Scientist: The target is the bacterial sulfur reduction protein DsrE. Where does the binder sit on it?

Colleague: Across a surface of strands and helices, with a hydrophobic middle and charged edges. All structures here are computed, and every outcome reflects how a prediction model rates that variant's interface, with nothing measured.

Scientist: The target sequence is: MKILHLLAAPPRTPSSTQFWQTVQEELGSGKTVSAYLLHEGASALLDPRLAKVVGQGLRLFACPRAVDSFAPQATVELVLGGPGLLAELIERSDSIESYNPS

The starting design, a 69-residue minibinder, is: RRLLVYYNIFDSEEEAEDWLYRVAERKKLSDDVYEVLADYIEDWLESEGIEDYYEEYEDDEEIKDYLDN

Here is the predicted structure of the unmutated complex.
């Protein structure tokens, strides 16, 4: 079972908090988890919690425009791609959840 | 940090909308997921990033393996 999380919410919002909690729980139970970061969600690349979840096996993807805008200094290893990459991820995923700004 | 820019698989807004409609049914996407995808794809297609409808491959086999894991 492959799980995809779409993070669009900025940090310190309820949606962002739920993203971190859900991802950590799923990785802790040994699930295959991917995240695609878009819009203000790319700020997650600067979060100190990221190294832990990547170390636990999170597969990390992001919109290159969002990274340039919100996390240009990020050094974490990830795959960058636009809507084509996102479409490929969605097609390969069994579960898709989003974390929208609001 | 690994950089890979996928070409957009949509040649037009019509193709993108058609794909999104079909995938939303097949994957049973929630309204929230559908909305963020629709907004994101439209924003991308409406920007001067129409040039992003091009093929650019780096480590394509590695990425396919990674995606298929």
């Amino acid at each position: 079972m492959k799980i995809l999380h779409l993070l669009a919410a900025p940090p310190r919002t309820p949606s962002s908090t739920q993203f971190w909690q859900t991802v950590q729980e799923e990785l802790g139970s040994g699930k295959t988890v991917s995240a695609y970061l878009l819009h203000e969600g790319a700020s997650a690349l600067l979060d100190p919690r990221l190294a832990k979840v990547v170390g636990q096996g999170l597969r990390l993807f992001a919109c290159p425009r969002a990274v340039d805008s919100f996390a240009p200094q990020a050094t974490v290893e990830l795959v960058l791609g636009g809507p084509g990459l996102l479409a490929e991820l969605i097609e390969r995923s069994d579960s898709i959840e989003s974390y929208n700004p609001s | 940090r690994r950089l890979l820019v996928y070409y957009n698989i949509f040649d037009s807004e019509e193709e993108a909308e058609d794909w999104l409609y079909r995938v939303a049914e097949r994957k049973k996407l929630s309204d929230d997921v559908y909305e963020v995808l629709a907004d994101y794809i439209e924003d991308w297609l409406e920007s001067e990033g129409i040039e992003d409808y091009y093929e650019e491959y780096e480590d394509d086999e590695e990425i396919k393996d990674y995606l298929d894991n």

The first trial puts tryptophan in place of Arg1 and leucine in place of Asn8, both in binder loops, and methionine in place of Ile63 in its third helix. What happens?

Colleague: The prediction is about level, so the start remains the baseline, the design each trial modifies. Arg1 only grazes the target, whereas Trp1 forms backbone hydrogen bonds with target Thr75 and Glu77. Position 8 stays peripheral, and Met63 largely gives up isoleucine's contact with target Val79.

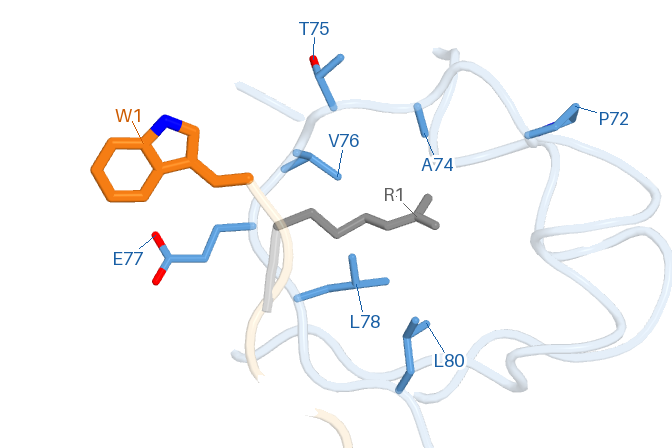
Tryptophan (orange) in place of Arg1 (gray), with target residues including Thr75 and Glu77 in blue. Only one of the repeated predictions is pictured each time, with dashes for its possible hydrogen bonds; the discussion ignores those that don't recur across predictions.

Scientist: What about valine in place of Leu37, in the binder's second helix?

Colleague: The modelled interaction gets stronger, and this becomes the baseline. Leucine touches target Leu6, Leu86 and Ile90, while valine keeps only the latter two. Elsewhere, binder Leu3 gains target Val79, and binder Tyr7 gains target Gly84 and Leu85. The shorter hydrophobic side chain may let the binder settle more comfortably.

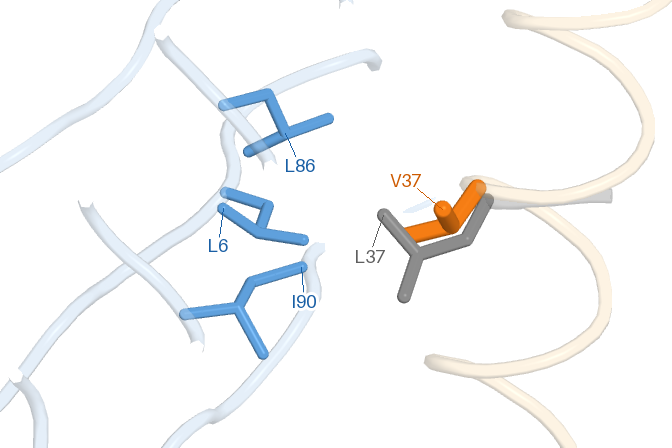
Valine in place of Leu37, beside target Leu6, Leu86 and Ile90.

Scientist: And leucine in place of Arg1 with methionine in place of Glu51, both in loops?

Colleague: Predicted binding hardly changes, and neither is kept. Arg1's salt bridge to target Glu77, present in this baseline, becomes simple packing, so that charge pair seems dispensable. Position 51 makes no lasting contact either way.

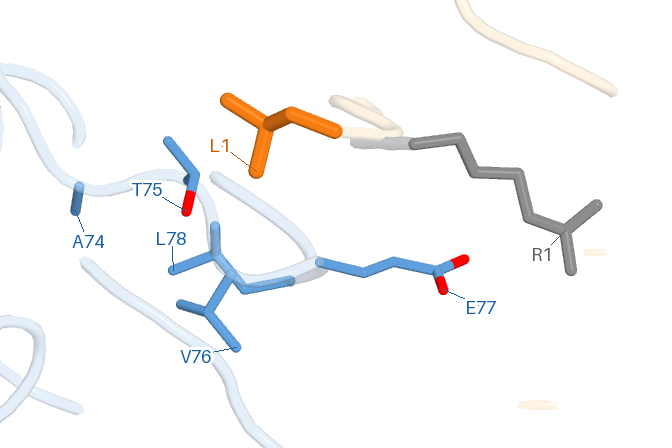
Leucine in place of Arg1, near target Glu77 and Leu78.

Scientist: Take tryptophan in place of Val36 and arginine in place of Ile41, in the second helix, plus lysine in place of Glu51.

Colleague: That comes out far behind in the prediction and is dropped. Val36 rests against target Asn100, whereas Trp36 reaches a patch including target Leu6, Ala8 and Leu38. Arg41 loses isoleucine's contact with target Pro83, Lys51 stays clear, and binder Asp32 loses its hydrogen bond to target Asn100. The bulky ring may displace the helix, but the lost hydrophobic contact could also matter.

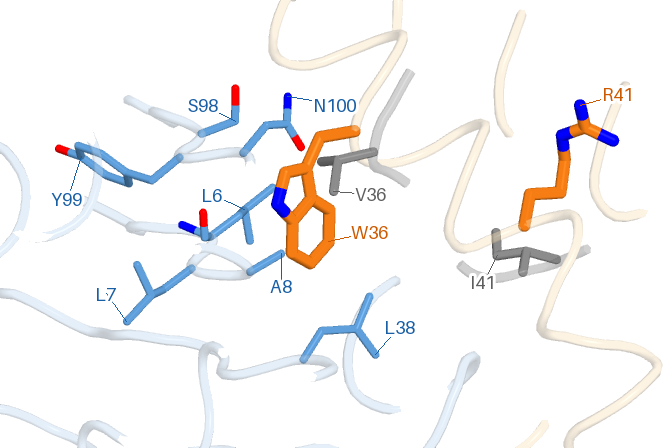
Tryptophan in place of Val36 and arginine in place of Ile41, with target Leu6, Leu38 and Asn100.

Scientist: How does glutamate in place of Asp68, in the third helix, fare?

Colleague: It ties in the prediction, leaving the baseline as it is. Both acids form a salt bridge with target Arg92 and hydrogen-bond through their backbone to target Lys2, so the extra length appears immaterial.

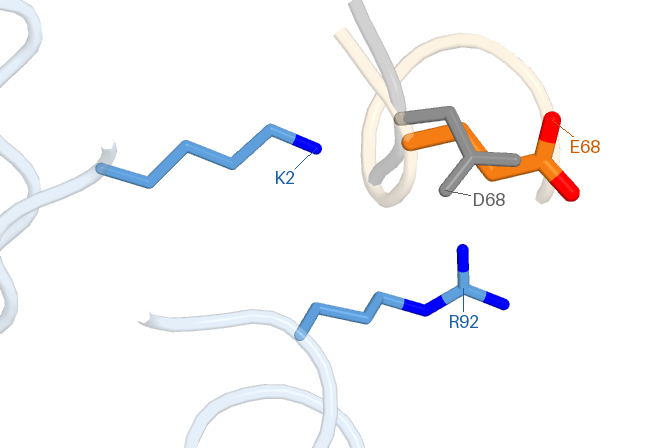
Glutamate in place of Asp68, beside target Lys2 and Arg92.

Scientist: And aspartate in place of Asn69, at the binder's tail?

Colleague: The modelled interaction holds steady, and Asn69 stays. Either residue only skims target Arg59, and the added negative charge produces no salt bridge.

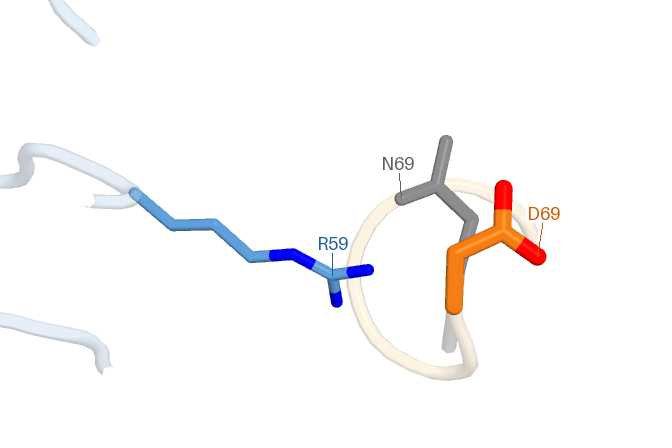
Aspartate in place of Asn69, near target Arg59.

Scientist: What of arginine in place of Trp44 in the second helix, tyrosine in place of Glu51, and aspartate in place of Lys64 in the third helix?

Colleague: The variant is predicted to bind about equally well and is not adopted. Trp44 covers target Cys63, Pro64, Arg65, Gly82 and Pro83, of which arginine retains Arg65 and Pro83. Tyr51 finds no partner. Asp64 turns a marginal approach to target Arg92 into a salt bridge, which might offset the lost packing.

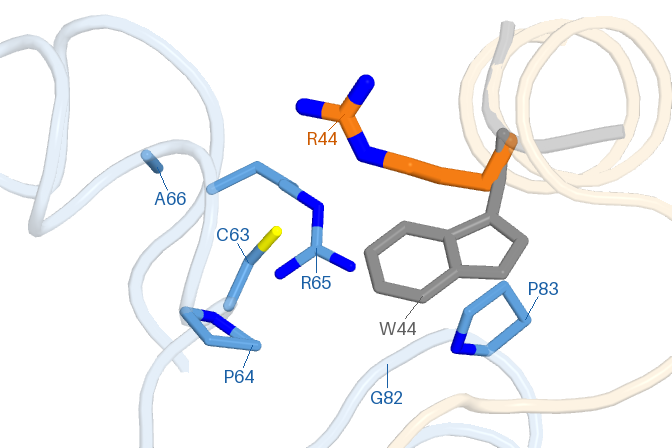
Arginine in place of Trp44, with target Cys63, Pro64, Arg65 and Pro83.

Scientist: Consider tyrosine in place of Val37 and serine in place of Tyr40, in the second helix, with valine in place of loop residue Tyr53.

Colleague: The modelled interaction gets much weaker, so the baseline stands. Tyr40 hydrogen-bonds to target Tyr36 and lies against target Leu38, Cys63, Pro83 and Leu86, a surface serine scarcely reaches. Tyr37 adds target Pro83 and Ala87, but Val53 loses target Pro64, and binder Trp19 loses target Ile90 and Glu91. An emptied pocket and crowding at position 37 are both plausible causes.

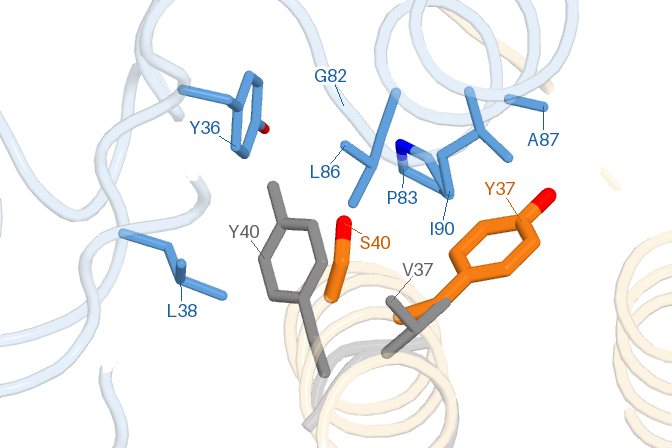
Serine in place of Tyr40 and tyrosine in place of Val37, with target Tyr36, Pro83, Leu86 and Ile90.

Scientist: What about leucine in place of Arg2 and valine in place of Leu3, on the binder's strand, with tyrosine in place of Asp68?

Colleague: They leave the prediction roughly unchanged and are set aside. Position 2 trades target Ala74 and Leu78 for Glu77, and position 3 loses its backbone hydrogen bonds with target Leu78 and Leu80. Tyr68 leans on target Arg92 without the salt bridge. These regions seem forgiving.

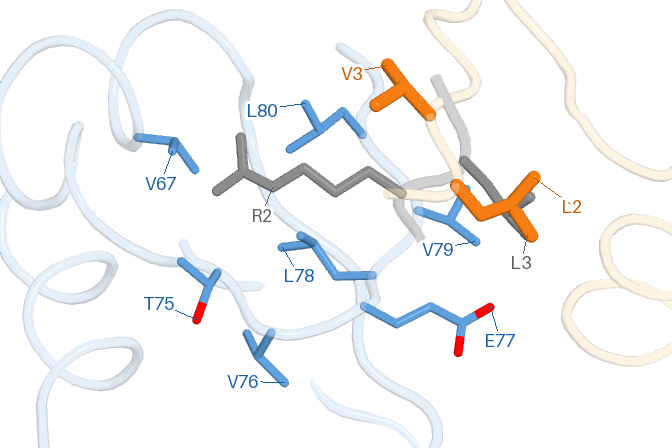
Leucine in place of Arg2 and valine in place of Leu3, along target Glu77 to Leu80.

Scientist: And proline in place of Leu3, methionine in place of Tyr6 on the same strand, and valine in place of loop residue Ile50?

Colleague: It is a draw in the prediction, and nothing carries forward. Proline, which lacks a backbone amide hydrogen, loses leucine's strand pairing and its contact with target Val79. Positions 6 and 50 make little contact before or after. The contacts don't explain why losing the pairing costs so little.

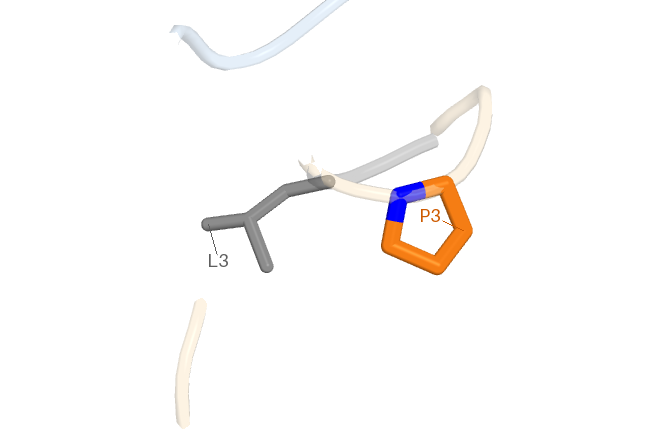
Proline in place of Leu3, with the old binder laid onto the new pose and no target residue close enough to draw.

Scientist: Suppose we have phenylalanine in place of Leu3, glutamine in place of Arg26 in the first helix, and arginine in place of Asp43 in the second.

Colleague: Expected binding is similar, so the baseline holds. Phe3 loses the strand pairing, and Gln26 loses arginine's salt bridge to target Glu91. Arg43 makes fuller contact with target His39 than aspartate does, perhaps compensating.

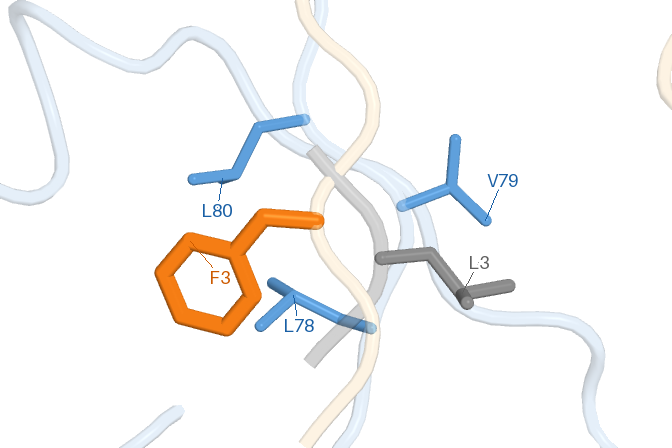
Phenylalanine in place of Leu3, near target Leu78, Val79 and Leu80.

Scientist: How about valine in place of Arg2, phenylalanine in place of Val36, and arginine in place of third-helix Tyr66?

Colleague: This variant is predicted to bind worse and is discarded. Val2 loses the hydrogen bond to target Ala74. Phe36 leaves target Asn100 for the Leu6 patch, much as tryptophan does. Arg66 gives up target Arg59 and Phe61 for a salt bridge with Glu77. An aromatic ring may be too large at position 36, though no trial isolates it.

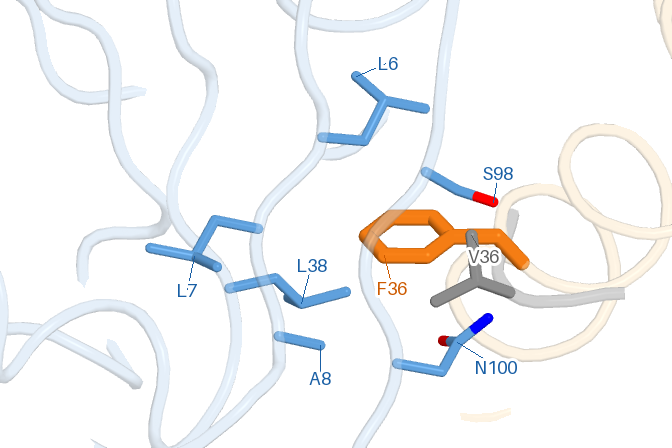
Phenylalanine in place of Val36, with target Leu6, Ala8, Leu38 and Asn100.

Scientist: What does alanine in place of loop residue Tyr7 do?

Colleague: Little to the predicted interaction, and Tyr7 stays. The ring's packing against target Gly84 and Leu85 mostly disappears, while the strand pairing shifts, with binder Leu4 now bonding to target Leu80. The ring appears unnecessary.

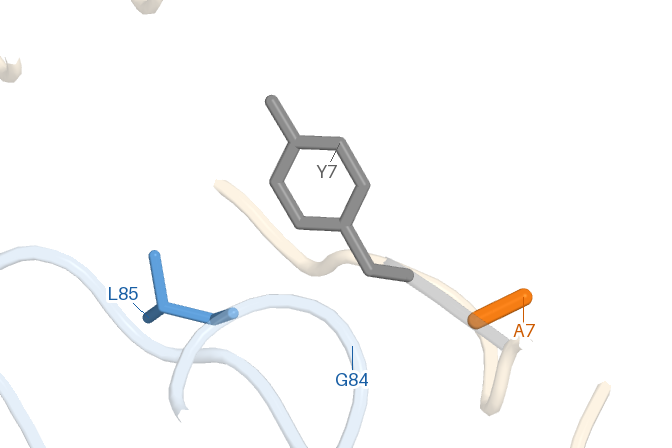
Alanine in place of Tyr7, near target Gly84 and Leu85.

Scientist: And glycine in place of Arg1, threonine in place of Tyr7, and glutamate in place of Arg26?

Colleague: That runs even in the prediction and is not retained. The salt bridges to target Glu77 and Glu91 vanish, Thr7 only brushes the target, and Glu26 puts a like charge near target Glu91. Water may screen these charges, but the contacts alone don't account for the tolerance.

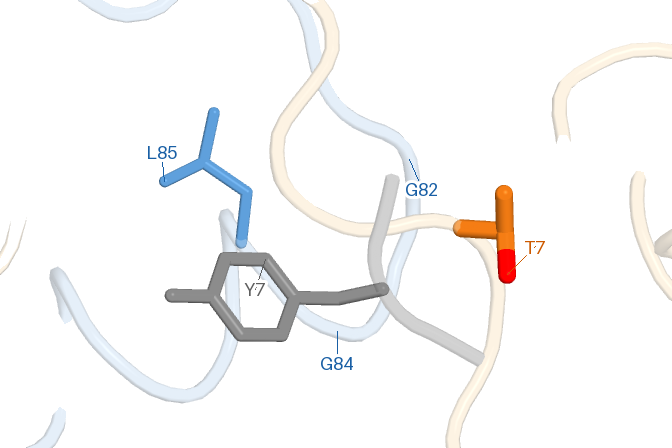
Threonine in place of Tyr7, near target Gly82, Gly84 and Leu85.

Scientist: What follows from aspartate in place of loop residue Ile9, with alanine in place of Ser47 in the second helix?

Colleague: The pair comes out ahead in the prediction and joins the baseline. Ile9 simply touches target Gly84, whereas Asp9 hydrogen-bonds to its backbone and contacts target Pro83. These residues begin a target helix, where exposed amide groups generally welcome a negative charge. Ala47 loses serine's hydrogen bond to target Arg65, but alanine favors helices, so either substitution could contribute.

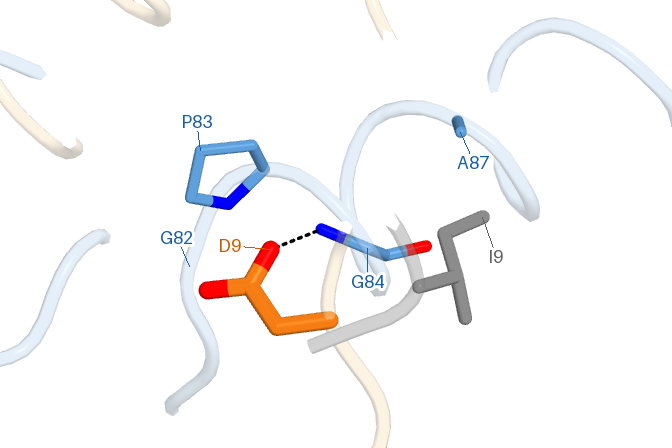
Aspartate in place of Ile9, beside target Pro83 and Gly84.

Scientist: And histidine in place of Tyr40 with isoleucine in place of Tyr66?

Colleague: Modelled binding is much the same, and both tyrosines remain. His40 preserves the hydrogen bond to target Tyr36 and most of the packing, losing target Leu86. Ile66 keeps target Phe61 and the backbone bond to target Arg59, but loses target Val79. A polar ring seems an adequate stand-in at position 40.

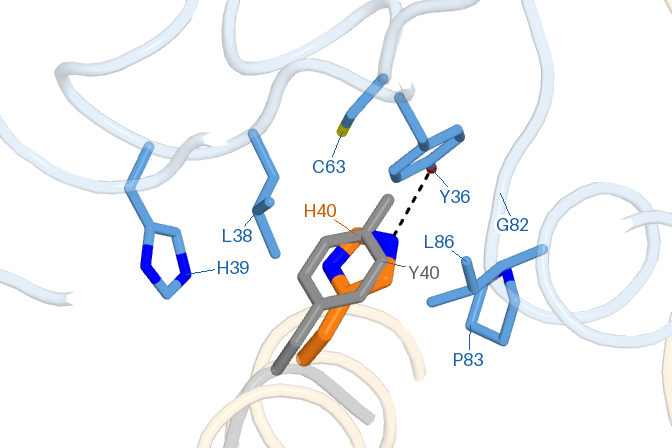
Histidine in place of Tyr40, with target Tyr36, Leu38, Cys63 and Pro83.

Scientist: What about asparagine in place of Arg2, leucine in place of Val36, and methionine in place of Glu51?

Colleague: The design is predicted to bind better, and all three enter the baseline. Leu36 keeps valine's contact with target Asn100 and adds target Leu6, Ala8 and Leu38. Position 2 touches target Glu77 as before, and position 51 stays off the interface. Leucine is therefore the likeliest contributor, though not tested alone: it reaches the hydrophobic patch without leaving Asn100, as the aromatic rings do.

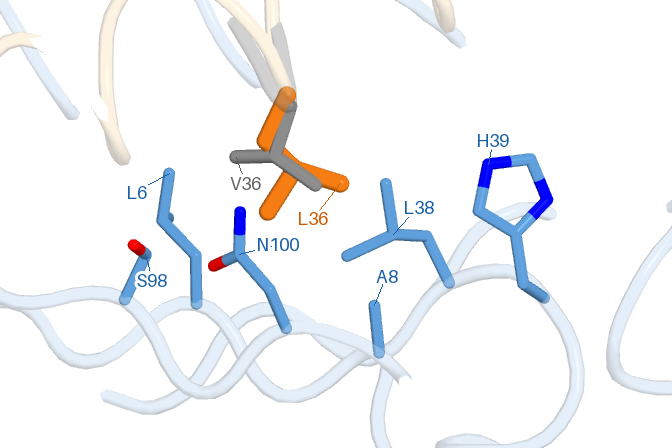
Leucine in place of Val36, with target Leu6, Ala8, Leu38 and Asn100.

Scientist: And lysine in place of first-helix Val23, phenylalanine in place of Tyr40, and arginine in place of Asn69?

Colleague: The modelled interaction gets weaker, and none is kept. Phe40 retains the ring's packing but has no hydroxyl to bond with target Tyr36. Lys23 gains a salt bridge to target Glu91 as binder Arg26 loses its own, and Arg69 gains backbone hydrogen bonds to target Lys2 and Arg59. The missing hydroxyl is a reasonable suspect, since serine also loses that bond and histidine keeps it, but each comes with other substitutions.

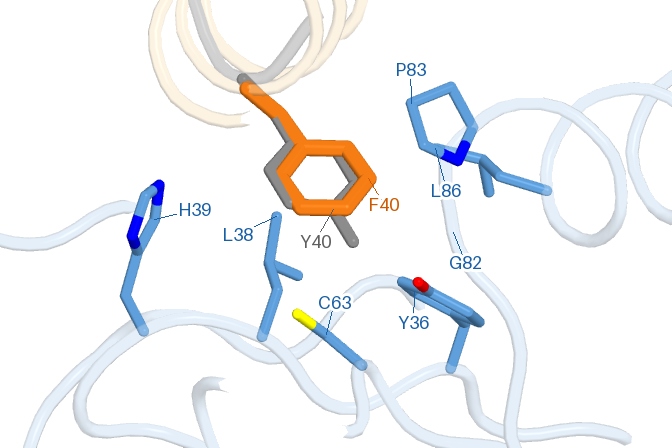
Phenylalanine in place of Tyr40, with target Tyr36, Leu38, Pro83 and Leu86.

Scientist: Which design is best overall?

Colleague: The one carrying Asn2, Asp9, Leu36, Val37, Ala47 and Met51. It is predicted to bind far better than the start, with a confidently modelled interface. Its sequence is: RNLLVYYNDFDSEEEAEDWLYRVAERKKLSDDVYELVADYIEDWLEAEGIMDYYEEYEDDEEIKDYLDN

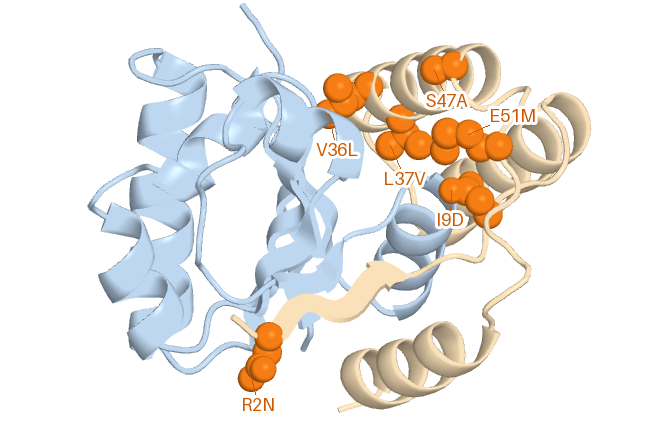
The whole final complex, with the target pale blue, the binder pale orange and side chains that differ from the start as orange spheres.

Scientist: So what does this target want from a binder?

Colleague: The predictions favor a second helix that fits the hydrophobic middle closely, with leucine at binder position 36, the smaller valine at 37, and a ring at 40 that can hydrogen-bond to target Tyr36. They also favor Asp9 at the start of the target helix, together with Ala47. Of the gains, only valine's is isolated.

Around that core, binder Trp19, Ile41, Trp44, Tyr66 and Leu67 supply packing, and the strand pairs with target Leu80. The strand, chain ends and outer salt bridges tolerate considerable change. With the caution that grouped substitutions share responsibility, the predictions disfavor aromatic bulk at 36 or 37, arginine at 41, and side chains at 40 that give up the hydrogen bond.